The target is a DUF4280 domain-containing protein from Clostridium. Its site combines a patch of hydrophobic strand residues with the mostly polar loops around them.

Target sequence: MASEYIVRGAEMKCNCGSNKRKINLPVSHGSYVNEEKCGTTKPILNSDDKTEENISYFGVCPLHGKEEERIDVIDDKGNLISNGKKCKLELGGEWQVTKEDYLVDGKPALTTDSIMFTNCGGIITFLTSGQED

The starting design is a minibinder of 73 residues: MKIKEDMKPEIKENENGYPYFVLRDENEIVILFPAKTLEVLAEELIKKYEKQGYELKKIEVGNVVKLYFRKKQ

All structures and binding outcomes described here come from prediction, and none has been measured.

On the target, I115, F117, G121, I123 and T125 lie in strands, while N15, E94, Q96, V97, K99 and N119 lie in loops. In the starting complex, binder L32, P34 and V64 gather around target F117, and binder I11, P19 and F21 meet target T125, I123 and I115, respectively. Binder I3 rests against target V97, and binder E5 forms a salt bridge with target K99. Each variant is made from the best design so far and compared with it.

The first variant is E13I+Y18E. Binder E13, in strand 1, only grazes target N15, and binder Y18, in strand 2, has no lasting contact. This form of the binder is predicted to grip the target more tightly, and both edits are carried forward. The new I13 still only grazes target N15 and the new E18 finds no partner, so the contacts do not explain the gain.

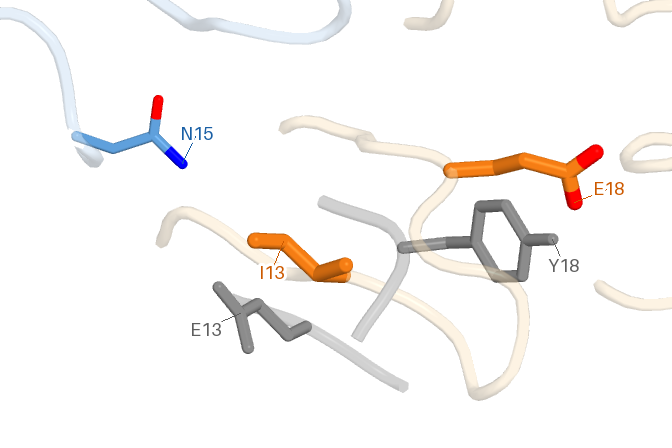
E13I+Y18E is shown beside target N15, with old side chains gray, new ones orange and target residues blue. Only one of the repeated predictions is pictured each time, with dashes for its possible hydrogen bonds; the text counts only contacts that most of the models share.

L32F enlarges a strand 3 residue that lies against target Q96 and F117. Bearing this substitution, the binder is expected to bind with about the same strength, and leucine stays. The phenylalanine keeps both contacts and also reaches target V97, which suggests room for a larger hydrophobic group but little reward for supplying one.

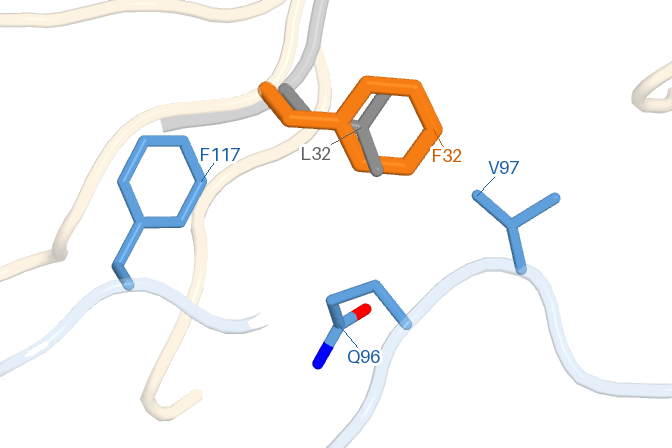
L32F is shown with target Q96, V97 and F117.

P19N+F33W replaces a strand 2 proline that now nestles against target F117, G121 and I123, and a strand 3 phenylalanine that brushes target F117. Predicted affinity is diminished versus the best design so far. Binder N19 keeps the contact with target I123 and hydrogen-bonds to target N15 and the G121 backbone, while binder W33 remains marginal. The new bonds may not repay the lost proline packing, or the tryptophan may fit poorly.

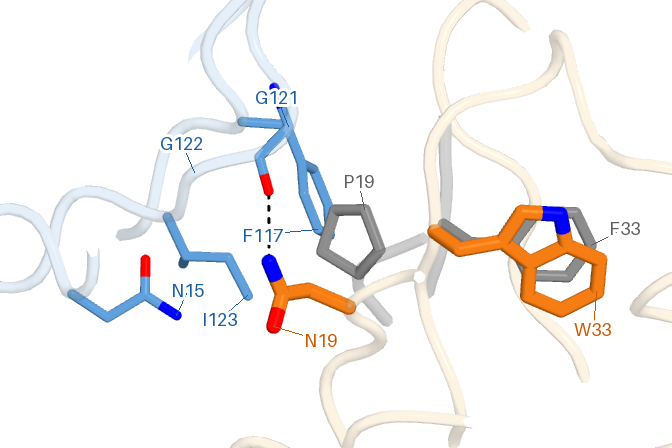
P19N+F33W is shown with target N15, F117, G121 and I123.

I11M+P19A+L23A pairs another change at the proline with edits to binder I11, which meets target I123 and T125 from strand 1, and binder L23, which skims target V97 from strand 2. The variant is dropped, with far worse predicted binding. It cannot be placed reliably on the target. The two alanines may remove packing at the interface or within the binder, but no single edit can be blamed.

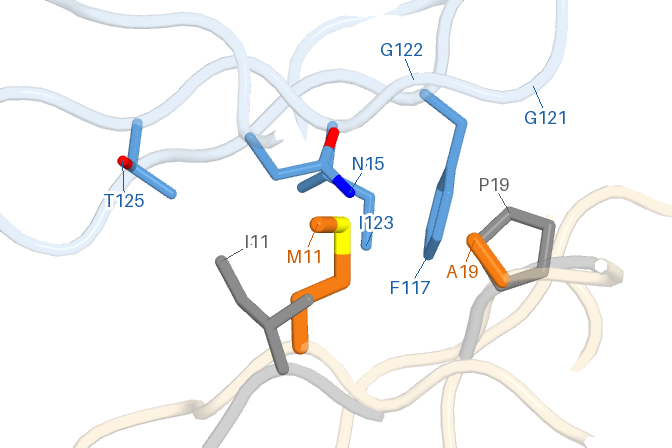
P19A and I11M are overlaid on the earlier design's pose, near target F117, G121, I123 and T125.

E5D+K66R preserves both charges. Binder E5, in a loop, pairs with target K99, and binder K66, in strand 5, now lightly touches target Q96. This form grips about as tightly in the prediction and is not adopted. The aspartate keeps the salt bridge and the arginine hydrogen-bonds to target Q96. Polar contacts compete with water, which may be why the added bond brings no clear gain.

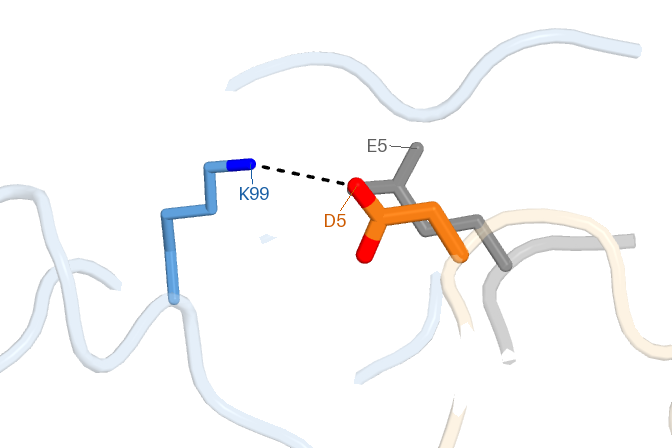
E5D is shown with target K99.

In I3L+P19Y+K36T, the proline changes along with two binder loop residues: I3, which lies on target V97, and K36, which hydrogen-bonds to the backbone of target N119. With these substitutions, the binder is predicted to bind far less strongly. No dependable bound arrangement emerges. Tyrosine may be too bulky for the space beside target G121, although the loop edits could also contribute.

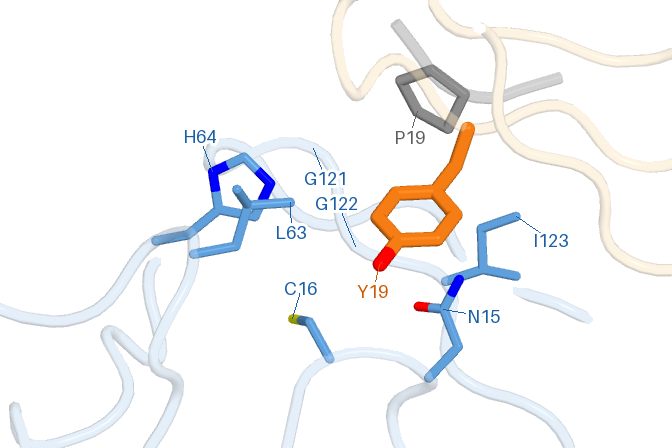
P19Y is shown with target N15, H64, G121 and I123.

F33I+V64L alters binder F33, at the fringe of target F117, and binder V64, which sits against target Q96 and F117 from strand 5. Computed affinity falls sharply, and the binder's position becomes uncertain. Both replacements are hydrophobic, so shape is a plausible cause: leucine may not fit where valine does, or the binder's fold may need the aromatic ring.

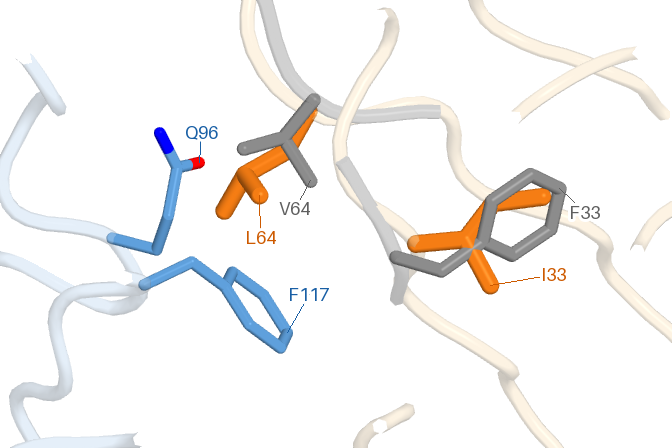
F33I+V64L is overlaid on the earlier design's pose, beside target Q96 and F117.

P19L+L23A+F33L changes the proline facing target F117, G121 and I123, together with the two residues that skim target V97 and F117. The variant is set aside, as it is predicted to bind worse. Without a trustworthy pose, its new contacts cannot be read. Crowding by leucine at position 19 and looser packing within the binder are both possible.

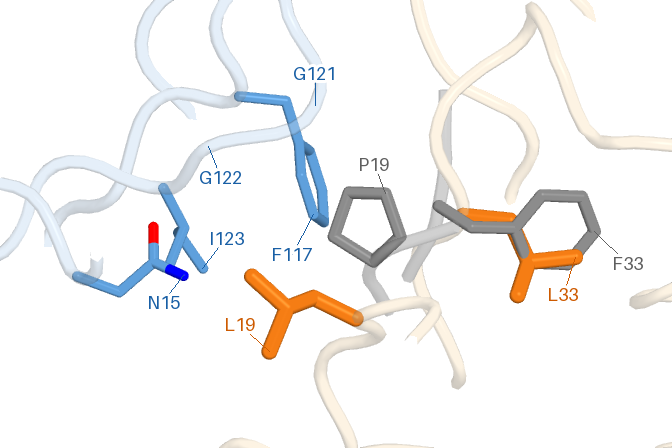
P19L and F33L are shown with target N15, F117, G121 and I123.

P19M+K36T puts a long, flexible side chain in place of the same proline and shortens the lysine that reaches the target N119 backbone. This form is modelled as gripping less tightly. Binder M19 lies against target N15 and I123 but no longer against F117 or G121, and binder T36 makes no persistent contact. Either loss could account for the decline.

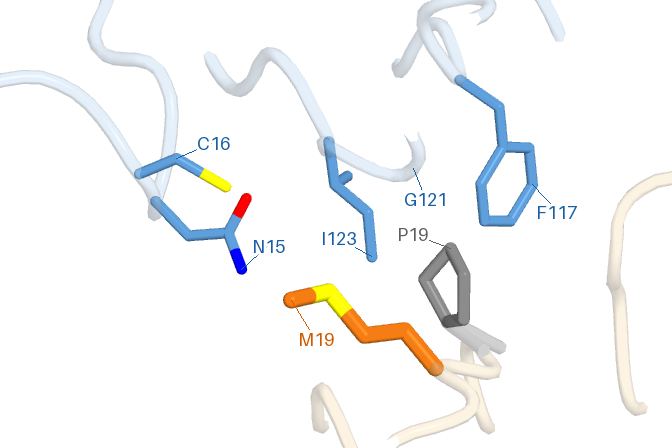
P19M is shown with target N15, C16, F117, G121 and I123.

I13K introduces a positive charge at the strand 1 position that grazes target N15. Bearing this one substitution, the binder is expected to bind far less strongly, and it has no well-defined placement. So faint a contact does not explain so large an effect. Isoleucine favors strand structure and may help hold this part of the binder in shape.

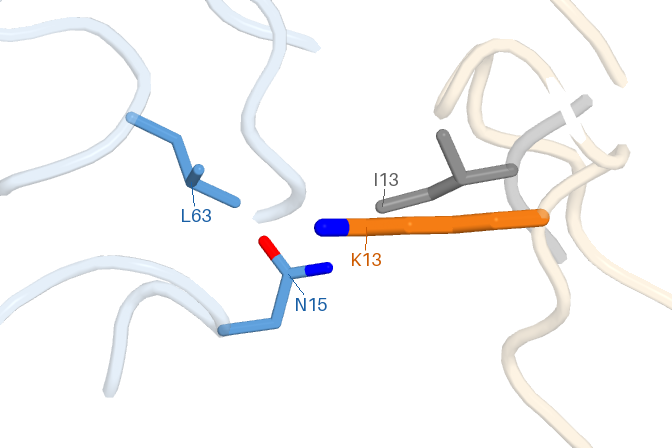
I13K is shown with target N15 and L63.

P19S exchanges the proline lying against target F117, G121 and I123 for a small polar residue. The variant is a keeper, with far better predicted binding, and becomes the best design so far. Binder S19 stays against target I123 and hydrogen-bonds to the target G121 backbone, while binder I11 gains contact with target N15. Glycine leaves its backbone accessible, and serine probably reaches it without crowding. Removing proline may also regularize the binder's strand. Asparagine bonds to the same backbone without a gain, but it is larger and appears only alongside F33W.

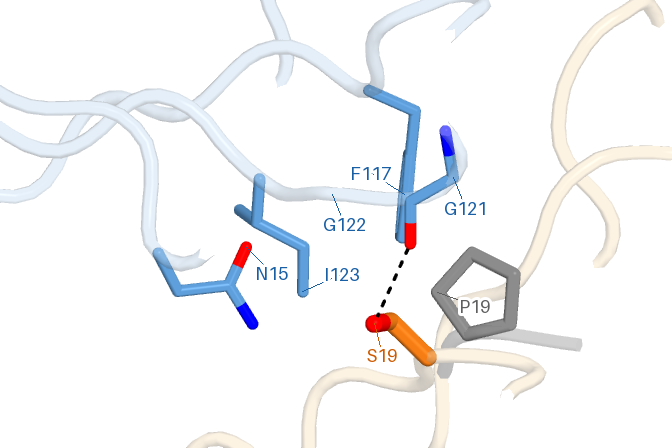
P19S is shown with target N15, F117, G121 and I123.

I11M+S19L+L32I alters that serine, the isoleucine now touching target N15 and I123, and the leucine on target Q96 and F117. Predicted affinity is greatly diminished, and no reliable complex forms. A leucine side chain at position 19 cannot supply serine's hydrogen bond, which is one plausible cause among the three changes.

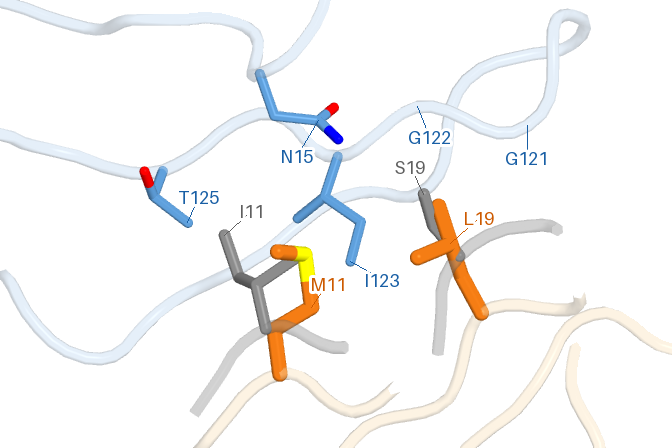
S19L and I11M are shown with target N15, G121, I123 and T125.

L32S places serine at the binder position that covers target Q96 and F117. This form is predicted to grip less tightly. The serine scarcely reaches target F117, and contacts shift elsewhere. Binder I3, I11 and F21 lose their packing against target V97, N15 and I123, respectively. Binder K8 and P9 engage target D113, and binder E5 comes near the like charge of target D101. Since phenylalanine is tolerated here, hydrophobic bulk at position 32 seems to help seat the whole binder.

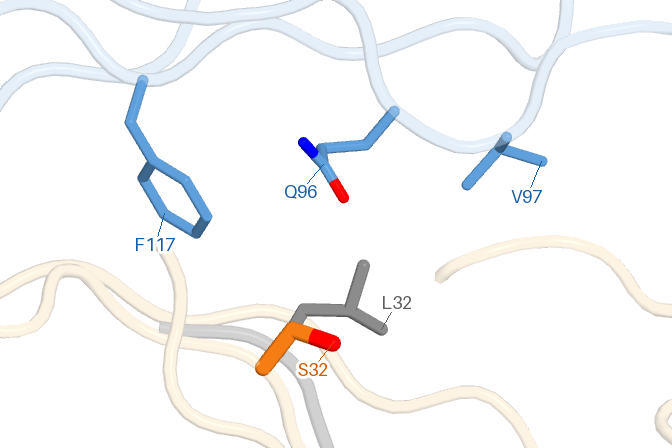
L32S is shown with target Q96, V97 and F117.

I11Y+Y20M+N63F changes the isoleucine on target N15 and I123, a strand 2 tyrosine that brushes target F117 and I123, and a loop asparagine just touching target E94. With these substitutions, the binder is computed to bind far less strongly. Its pose is unresolved. An aromatic ring may be too large for position 11, but its effect cannot be separated from the others.

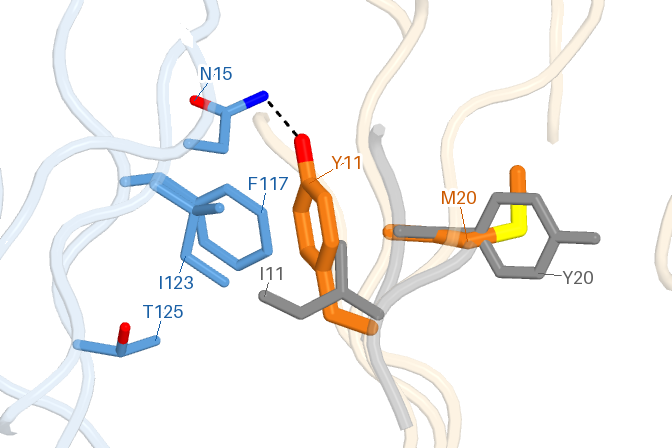
I11Y and Y20M are shown with target N15, F117, I123 and T125.

F21Y+T37M+Y54W adds a hydroxyl to the strand 2 ring resting on target I115 and I123. It also changes binder T37, in a loop, and Y54, in strand 4, neither of which keeps contact with the target. Predicted affinity improves, and all three edits are carried forward. Binder Y21 retains the ring's contacts, while M37 and W54 remain without steady partners. Binder N63 now settles against target E94, and binder S19 loses its bond to target G121, so that particular bond appears dispensable. The gain cannot be assigned to any one edit.

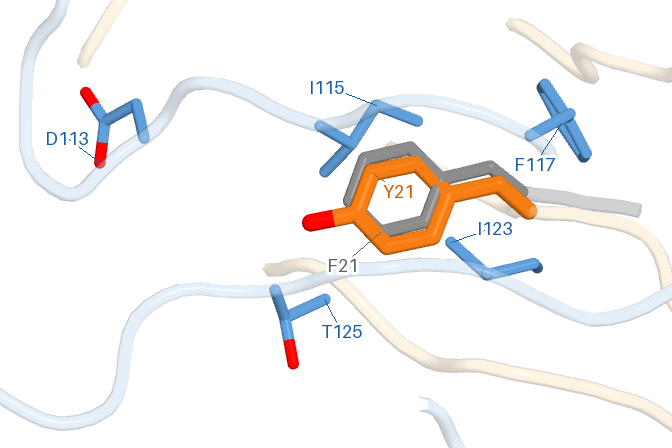
F21Y is shown with target D113, I115, F117, I123 and T125.

Y21Q+L23P replaces the ring on target I115 and I123 and the leucine that skims target V97. The variant is dropped, its predicted binding far worse and its placement unreliable. Glutamine offers less nonpolar surface to the two target isoleucines, and proline may interrupt the backbone hydrogen bonding of strand 2.

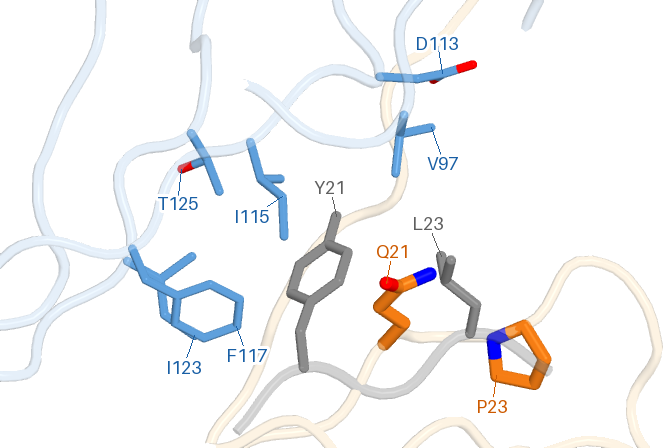
Y21Q+L23P is overlaid on the earlier design's pose, near target V97, I115 and I123.

I13H+V64S+K66N edits the isoleucine near target N15, the valine on target Q96 and F117, and the lysine at the edge of target Q96. This form is expected to grip far less tightly. Binder H13 still grazes target N15, and binder S64 keeps both of valine's neighbors while adding a hydrogen bond to target Q96. However, binder N66 has no stable contact, and binder L32 loses its packing against target Q96. The new bond may be poor compensation for reduced hydrophobic cover, and losing isoleucine at position 13 may matter too.

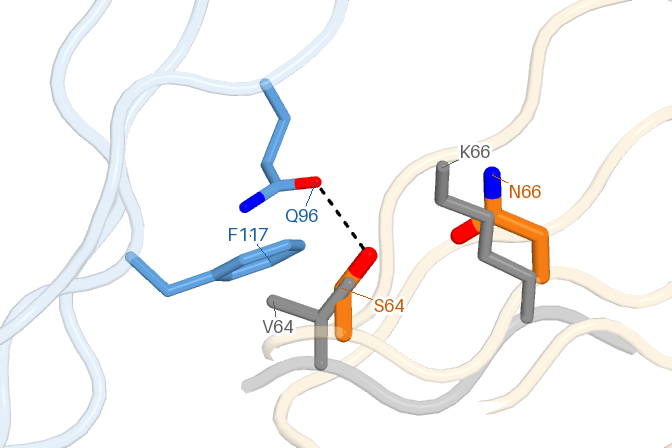
V64S and K66N are shown with target Q96 and F117.

Y21Q alone removes the ring from target I115 and I123 while leaving binder L23 intact. Bearing this substitution, the binder is predicted to bind far less strongly, again without a credible pose. The proline of Y21Q+L23P is therefore not needed for a large loss. The likeliest reading is that these target isoleucines require a broad nonpolar face, which phenylalanine and tyrosine both provide.

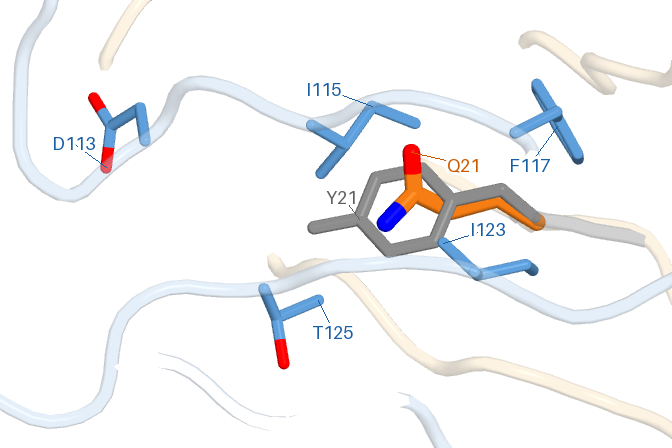
Y21Q is overlaid on the earlier design's pose, near target I115, F117 and I123.

The best design overall carries E13I+Y18E+P19S+F21Y+T37M+Y54W. It has a confidently modelled interface and is predicted to bind far better than the starting design.

Its sequence is: MKIKEDMKPEIKINENGESYYVLRDENEIVILFPAKMLEVLAEELIKKYEKQGWELKKIEVGNVVKLYFRKKQ

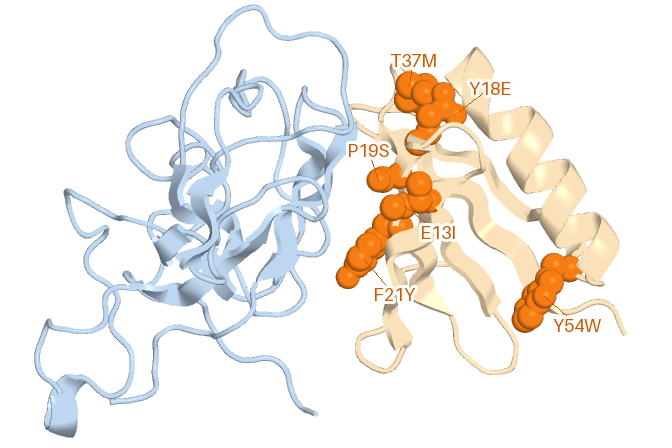
The whole final complex is shown with the target pale blue, the binder pale orange and the side chains that differ from the start as orange spheres.

Taken together, the predictions favor a binder that covers target I115, F117 and I123 with well-fitted nonpolar side chains. Binder position 21 calls for an aromatic ring over the two isoleucines, and position 32 for leucine or phenylalanine against target Q96 and F117, with binder P34 and V64 completing the cover of F117. At binder position 19 the preference is for serine, which in the final model lies against target I123 and hydrogen-bonds to target N15. Isoleucine is favored at binder position 13 despite its faint contact. Binder I11 and V64 are also best retained, although the evidence for them comes only from combined edits.

Around this center, binder I3 meets target V97, binder N63 lies against target G93 and E94 and bonds to the latter's backbone, and either acidic residue at binder position 5 pairs with target K99. The predictions argue against glutamine at binder position 21, serine at 32 and lysine at 13 and, less directly, against larger side chains at 19. They give no support to trading hydrophobic cover at the center of the site simply to gain more hydrogen bonds.